# Replacing residues in a nanobody against a DUF4367 protein

The target was a DUF4367 domain-containing protein from Clostridiaceae, possibly just one domain of it.

Target sequence: MKKNASILLLIALAFTLLACKKDIPEAAYMDFITQLEEMNFSVNAEVTDKDILQGERRWLTVNETEHITVYLYDSGSSMEKDASNIDEGGTGYHNGNDSVEISWVSYPHFYKTDNIIILYVGEDETMIHALEDILGDQFAGYQG

The binder was a 112-residue nanobody, numbered here sequentially along its chain rather than by an antibody scheme.

Starting sequence: EVQLVESGGGLVQAGGSLRLSCVASGIDVSTSSLAWYRQPPGNERDWVATINQLYMAYADSVKGRFTVSRDNAKNTLYLQMNSLEPEDTATYYCWDYANKIWGQGTLVTVSS

Predicted starting complex, target first:
Amino acid sequence: MKKNASILLLIALAFTLLACKKDIPEAAYMDFITQLEEMNFSVNAEVTDKDILQGERRWLTVNETEHITVYLYDSGSSMEKDASNIDEGGTGYHNGNDSVEISWVSYPHFYKTDNIIILYVGEDETMIHALEDILGDQFAGYQG
Amino acid sequence: EVQLVESGGGLVQAGGSLRLSCVASGIDVSTSSLAWYRQPPGNERDWVATINQLYMAYADSVKGRFTVSRDNAKNTLYLQMNSLEPEDTATYYCWDYANKIWGQGTLVTVSS
Repeated sequence: MKKNASILLLIALAFTLLACKKDIPEAAYMDFITQLEEMNFSVNAEVTDKDILQGERRWLTVNETEHITVYLYDSGSSMEKDASNIDEGGTGYHNGNDSVEISWVSYPHFYKTDNIIILYVGEDETMIHALEDILGDQFAGYQG
Repeated sequence: EVQLVESGGGLVQAGGSLRLSCVASGIDVSTSSLAWYRQPPGNERDWVATINQLYMAYADSVKGRFTVSRDNAKNTLYLQMNSLEPEDTATYYCWDYANKIWGQGTLVTVSS
């Protein structure tokens, strides 16, 4: 009696190996971009190097003039932990051992959802209102 | 192809000032993420300051004394160091995050 169990096992093993190479979930990030585009913003996105925050970083150029940074985390729990390291005004980041003081070139606005942190540095009220519509209230930064 | 060349180091007395320069080629300083690091004698490199399109950031040990800046026309990164202390004695390096390139370094010695 010949069995196809070896083929199924190899397929299942290959599938689990692919799952074990797990990338950061991107669904919330792609949904955020889609919502911006549905509001008629043009968005150009690049992967870029990490900076102060621990998340994987994306650099968005919106309407060729405004810039948004998105930080992607492997879970909502990881995101919340890193978000808690940002002080209320958004001018300090403290993760227990490291302490960083930040002088922003404009007004920082930090938002969070699912497994992502979104940072807008600027004062364009159309952009701020759009971000609030998509993401809700800021958790840190300039509240004016 | 990408090069960073530091200069402006030297011997200075405590309380004095120096300005370091990092001339870049192969990148555009106005859009780059760049940093200053320093390596005290016999120690590891420590982060000092970062500048990019969004912010300048400083290590606590230098905040209020050091200022990072750039001159886009000269494609040059600066570190203005005021109120220098003997503990600031180090070789100072500039760093390009995107290309992962160091400069050769410039030595700063602060005497008491």

The site on the target comprised a strand from Ser99 to Trp104, the further strand residues Arg57, Trp59, His67 and Val121, and the loop residues Thr48 to Ile52 and Val105. The starting binder met it through CDR2 and nearby framework residues.

Every binding verdict here came from judging a predicted structure, so structures and outcomes alike were computed, not measured. Each design was built on, and compared with, the best one so far, called the template.

## Design 1: Q53L

In predicted binding, Q53L left the binder on par with the template. Gln53, in CDR2, had rested against the target's Trp59, whereas leucine only grazed Trp59 and Val105. A hydrophobic side chain can suit an aromatic neighbour, but this one made little contact and was not kept.

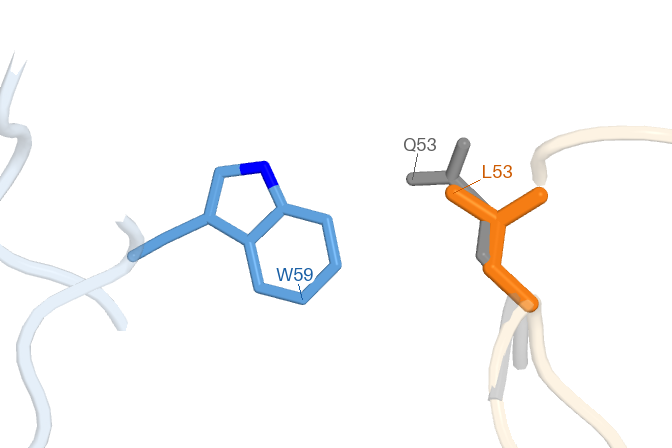
The Q53L replacement beside the target's Trp59, with the old side chain gray, the new one orange and the target's residues blue. Each close-up shows one of several predicted models, with close polar atoms joined by dashes; the discussion ignores those that don't recur across predictions.

## Design 2: A57K

Edited by A57K, the binder was expected to bind far less strongly. Ala57, in CDR2, had lightly brushed the target's Ile52, Val100 and Glu101, and with lysine no reliable complex emerged. A long, charged side chain probably fitted poorly into this partly hydrophobic space. Alanine stayed.

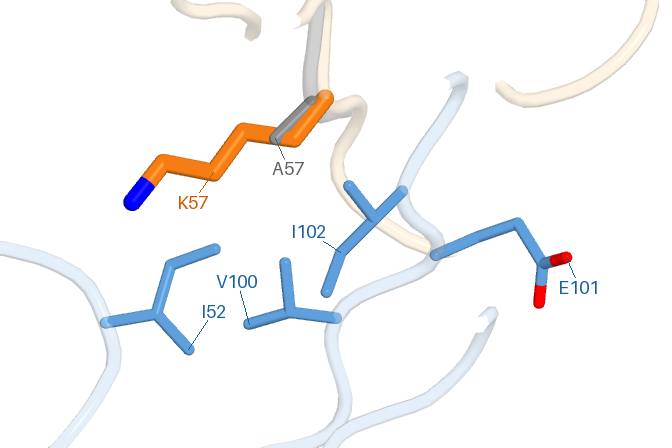
A57K with the target's Ile52, Val100, Glu101 and Ile102.

## Design 3: Y58W and A98W

Following Y58W and A98W, the binder was predicted to bind more tightly. In CDR2, Trp58 retained tyrosine's backbone hydrogen bond to the target's Glu101 and added packing against Glu101 and Ser103. In CDR3, Ala98 had just reached the target's Asp49, while Trp98 lay against Thr48.

The broad indole rings plausibly covered more surface, though neither replacement could be credited alone. Both entered the template.

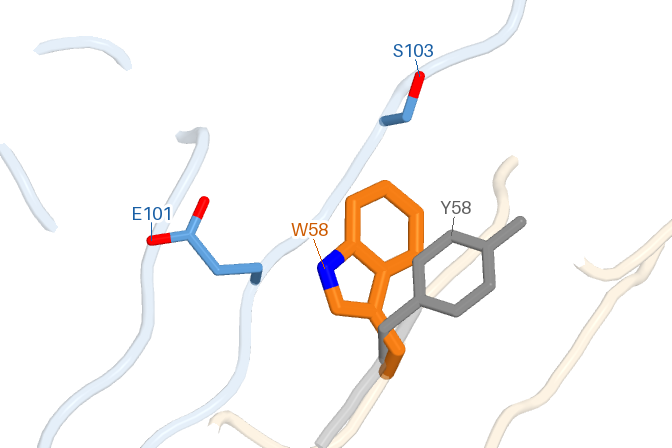
Y58W beside the target's Glu101 and Ser103.

## Design 4: D28S

The D28S variant bound worse in the model. Neither aspartate nor serine at this CDR1 position made lasting contact with the target. Elsewhere, the binder's Tyr55 gained packing against the target's Asp51. These contacts did not explain the decline, and Asp28 was retained.

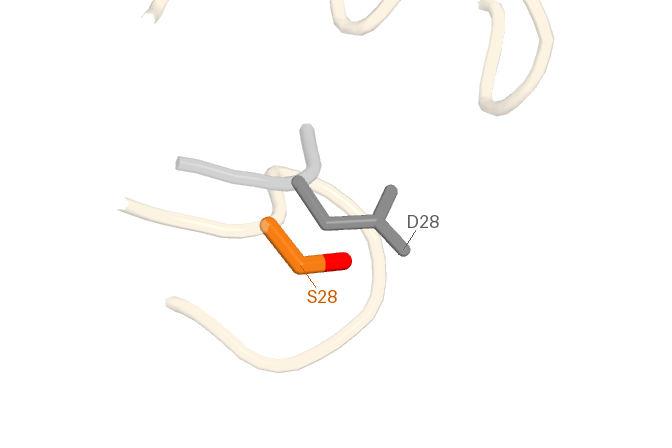
D28S, with no target residue close enough to be drawn.

## Design 5: A57W and Y97H

With A57W and Y97H, computed binding dropped sharply. In the template, Ala57 sat against the target's Ile102, and Tyr97 of CDR3 skimmed Asp49. The variant could not be placed with confidence. Crowding by tryptophan would agree with the earlier lysine result, although histidine may have contributed. Both were discarded.

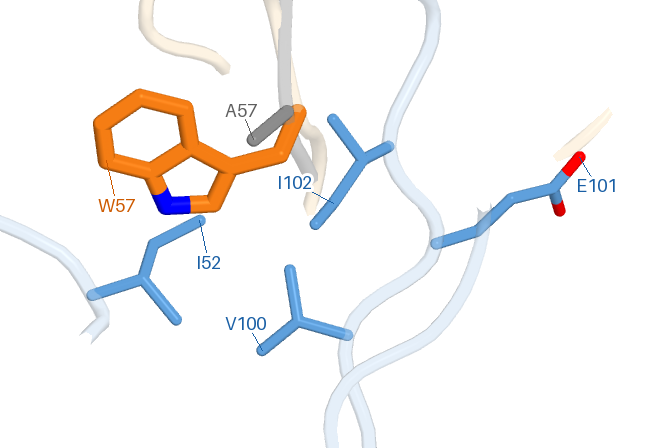
A57W with the target's Ile52, Val100, Glu101 and Ile102.

## Design 6: L54F and Y97L

For binding the target, L54F with Y97L was predicted to make the binder far inferior to the template. Leu54, in CDR2, had nestled against the target's Trp59 and Val121 and formed a backbone hydrogen bond with Val105; Tyr97 had only grazed Asp49.

No dependable binding arrangement was found. A rigid phenyl ring may have fitted badly where leucine sat, but the two effects could not be separated. Neither was kept.

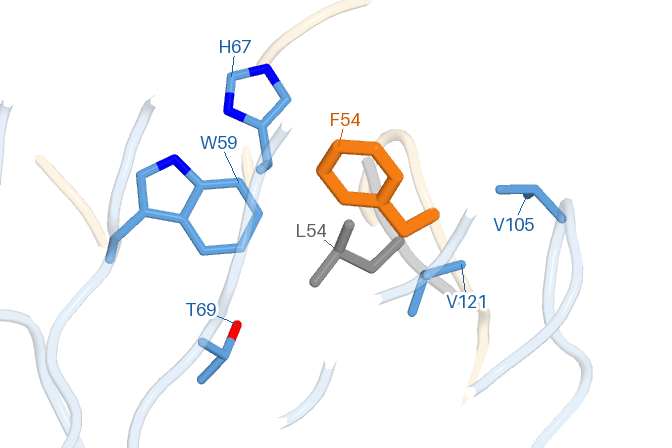
L54F among the target's Trp59, His67, Thr69, Val105 and Val121.

## Design 7: Q53R

With the replacement Q53R, the binder was expected to bind less strongly. The template's Gln53 lightly touched the target's Trp59 and Val105. Arginine packed against Trp59, and the binder's Leu54 gained contact with Trp104. Arginine often pairs well with aromatic rings, so the contacts left the loss unexplained. The template stood.

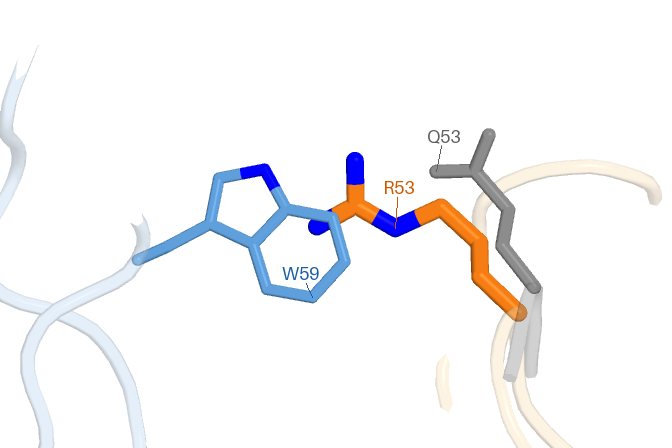
Q53R beside the target's Trp59.

## Design 8: L54S and K100A

After L54S and K100A, modelled binding was less tight. Leu54 had contacted the target's Trp59 and Val121, and Lys100 of CDR3 had lain against Asp49. The new complex was too uncertain to read. Shortening these side chains removed both nonpolar surface and a positive charge near an acidic residue, and either could have mattered. The pair was dropped.

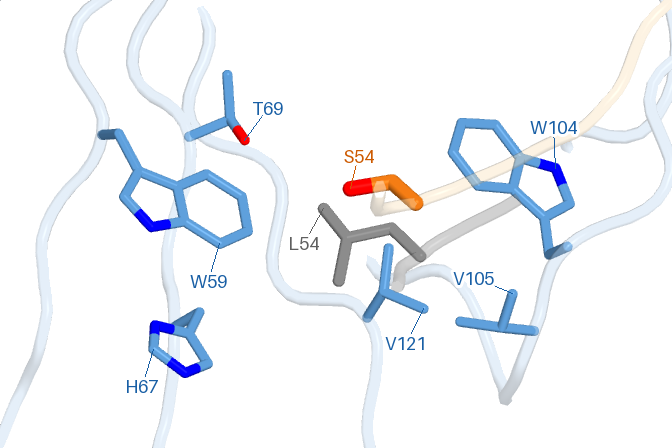
L54S among the target's Trp59, His67, Trp104, Val105 and Val121.

## Design 9: L54I and W95L

The variant carrying L54I and W95L was predicted to bind worse. Ile54 preserved leucine's contacts with the target's Trp59, Val121 and Val105 and added Trp104, while the binder's Tyr55 gained Asp51. Position 95, in CDR3, had no persistent target contact before or after.

The contacts did not account for the loss. Isoleucine's branching or an internal role for Trp95 might have been responsible. Neither replacement was adopted.

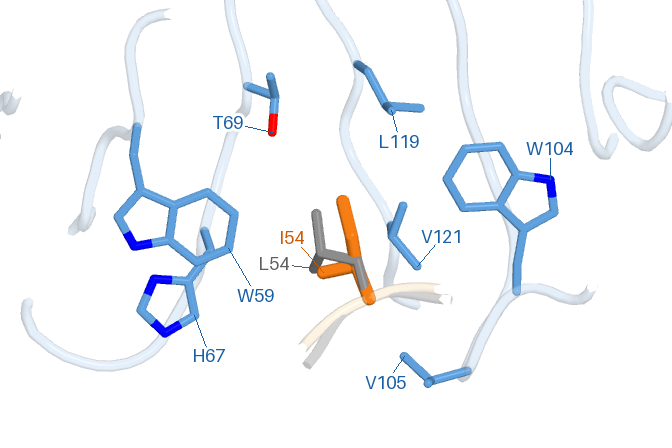
L54I among the target's Trp59, His67, Trp104, Val105 and Val121.

## Design 10: N52R

When N52R was tried, predicted binding rose. Asn52, in CDR2, had made no lasting target contact, but arginine reached the target's Asp49 and formed a salt bridge. That pairing apparently outweighed both the nearby positive charge of the target's Arg57 and the loss of packing between the binder's Trp98 and the target's Thr48. Arg52 joined the template.

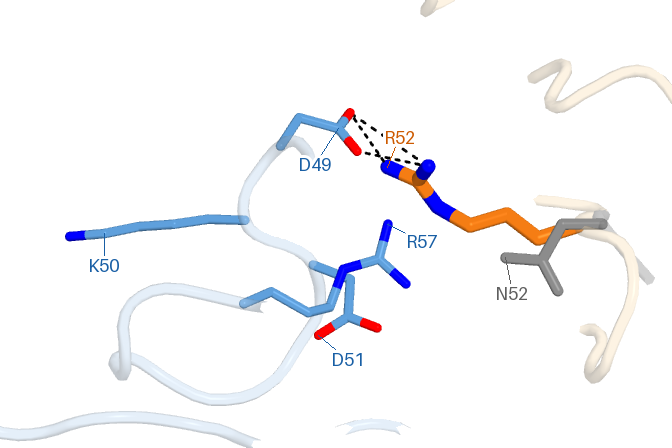
N52R with the target's Asp49, Lys50, Asp51 and Arg57.

## Design 11: M56Q

In computed binding, M56Q put the binder level with the template. Methionine and glutamine at this CDR2 position made the same backbone hydrogen bond to the target's Ser103. Such a bond needs no side-chain atoms, which probably explained the tolerance. Met56 remained.

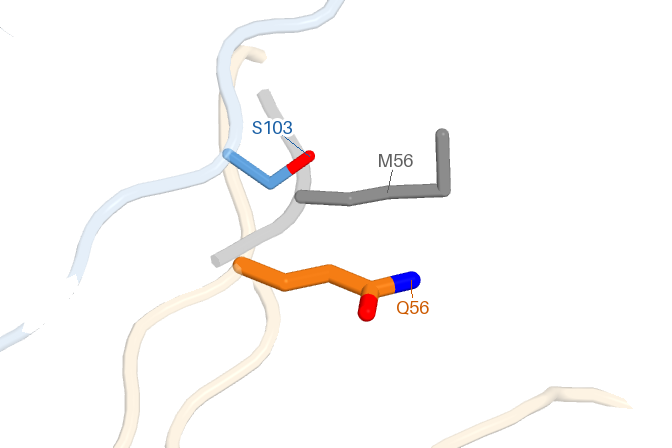
M56Q beside the target's Ser103.

## Design 12: R52T and L54E

Edited by R52T and L54E, the binder was expected to bind much less strongly, and its placement became unreliable. Threonine could not reproduce Arg52's salt bridge to the target's Asp49, and glutamate put a charge where Leu54 had met Trp59 and Val121. Either or both could have caused the fall, and the template was unchanged.

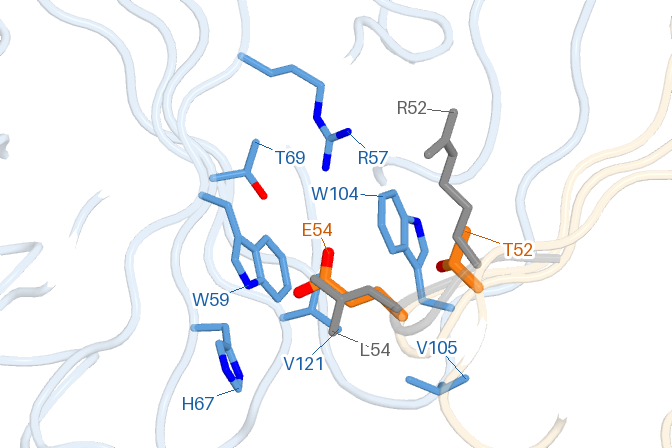
L54E and R52T with the target's Arg57, Trp59, His67, Val105 and Val121.

## Design 13: L54Q and Y97I

Following L54Q and Y97I, the binder was predicted to bind about as tightly as the template. Gln54 kept the packing against the target's Trp59 and Val121 and the backbone bond to Val105. Ile97 brushed Asp49, as tyrosine had.

Position 54 therefore did not seem to require a strictly hydrophobic residue; a neutral side chain of roughly leucine's reach could serve, at least in this pairing. Neither replacement was carried forward.

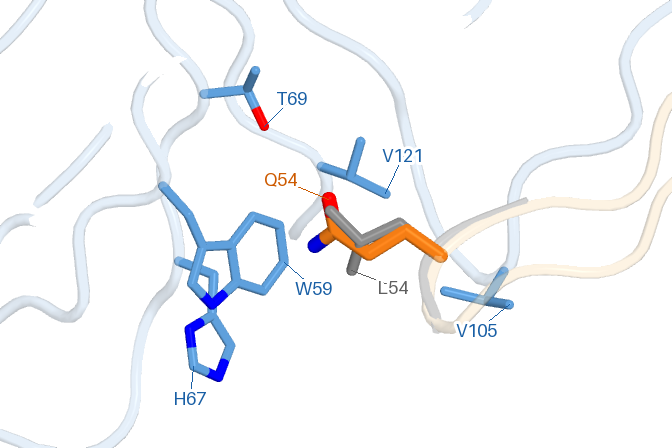
L54Q among the target's Trp59, His67, Thr69, Val105 and Val121.

## Design 14: L54M and Y55R

The L54M and Y55R variant bound far worse in the model, which gave no trustworthy complex. Besides altering Leu54's contact with the target's Trp59 and Val121, it removed Tyr55, the CDR2 ring lying against Ile52, Ile102 and Trp104. Arginine seemed a poor match for that hydrophobic cluster, although methionine's share was unknown. Both were set aside.

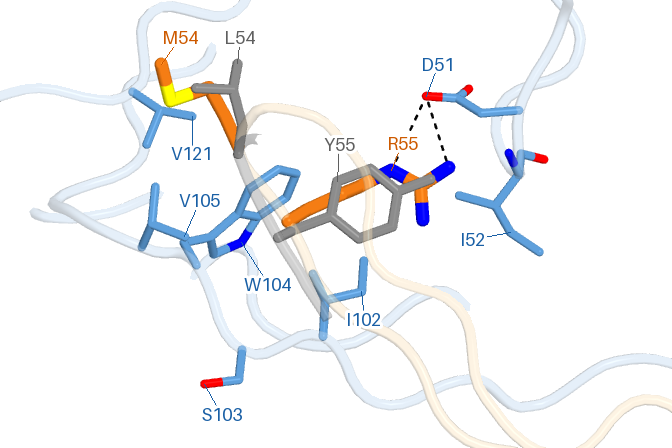
Y55R and L54M with the target's Ile52, Ile102, Trp104, Val105 and Val121.

## Design 15: Y55R and A57S

With Y55R and A57S, predicted binding fell steeply, again without a reliable arrangement. Tyr55 had covered the target's Ile52, Ile102 and Trp104, while Ala57 had skimmed Ile52 and Val100 to Ile102. Two large losses sharing Y55R pointed towards the tyrosine's importance without isolating it. Serine, though small, also added polarity near nonpolar residues. Neither was kept.

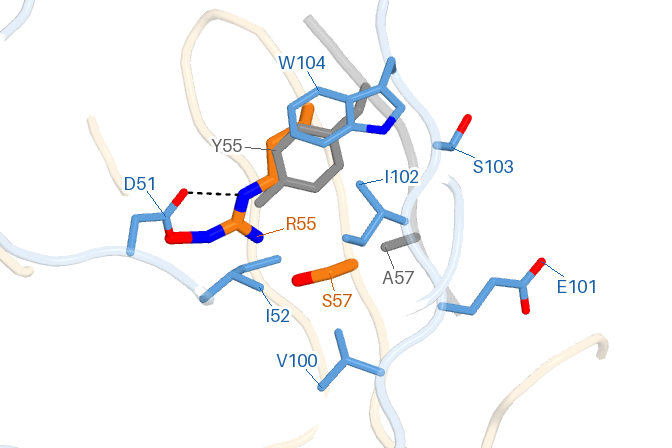
Y55R and A57S with the target's Ile52, Val100, Glu101, Ile102 and Trp104.

## Design 16: Q53L and N99E

For binding the target, Q53L with N99E was predicted to make the binder superior to the template. Leu53 packed against the target's Trp59, as glutamine had, and the binder's Leu54 gained packing against Val105. Position 99, in CDR3, made no stable target contact as either asparagine or glutamate.

Leucine may have settled CDR2 more snugly, but Q53L alone had made no clear difference on the starting binder. The gain could be assigned only to the pair on this template, and both were kept.

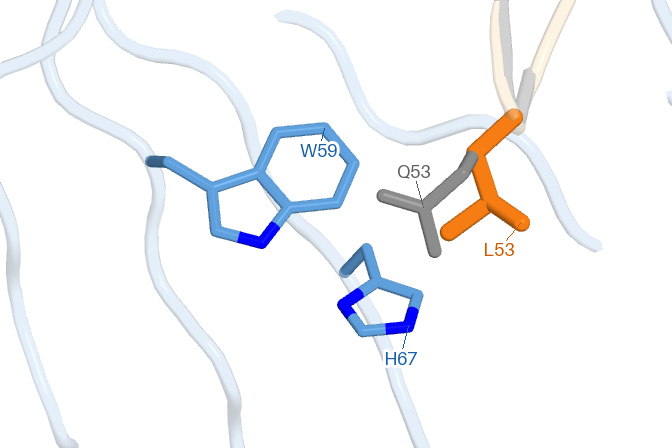
Q53L beside the target's Trp59 and His67.

## What the target wanted from a binder

Design 16 was the best overall, carrying N52R, Q53L, Y58W, A98W and N99E. It was predicted to bind far better than the starting nanobody, with a confidently modelled interface.

Final sequence: EVQLVESGGGLVQAGGSLRLSCVASGIDVSTSSLAWYRQPPGNERDWVATIRLLYMAWADSVKGRFTVSRDNAKNTLYLQMNSLEPEDTATYYCWDYWEKIWGQGTLVTVSS

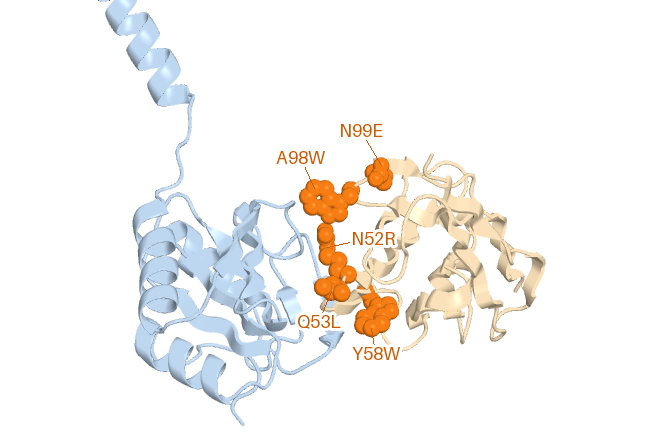
The whole final complex, with the target pale blue, the binder pale orange and the side chains that differ from the start as orange spheres.

The predictions favored a binder whose backbone paired with the target's, through hydrogen bonds from binder positions 54, 56, 58 and 60 to the target's Val105, Ser103, Glu101 and Ser99, respectively. Around these bonds, they favored Leu53 against Trp59, Leu54 against Trp59, His67, Val105 and Val121, an aromatic Tyr55 over Ile52, Ile102 and Trp104, and a small Ala57. Glutamine was tolerated at 56 and, alongside Y97I, at 54.

The binder's Trp58 and Trp98, favored as a pair, covered the target's Glu101, Ser103 and Thr48, while framework Trp47 lay against Val100. Positive side chains met the target's acidic residues, with Arg52 bridging to Asp49 and Lys63 to Glu101.

The predictions argued against lysine at binder position 57, arginine at 53 and serine at 28. Less certainly, since these came in pairs, they also disfavored tryptophan or serine at 57, arginine at 55, and aromatic, acidic or very short side chains at 54, where even isoleucine and methionine appeared only in poorer designs.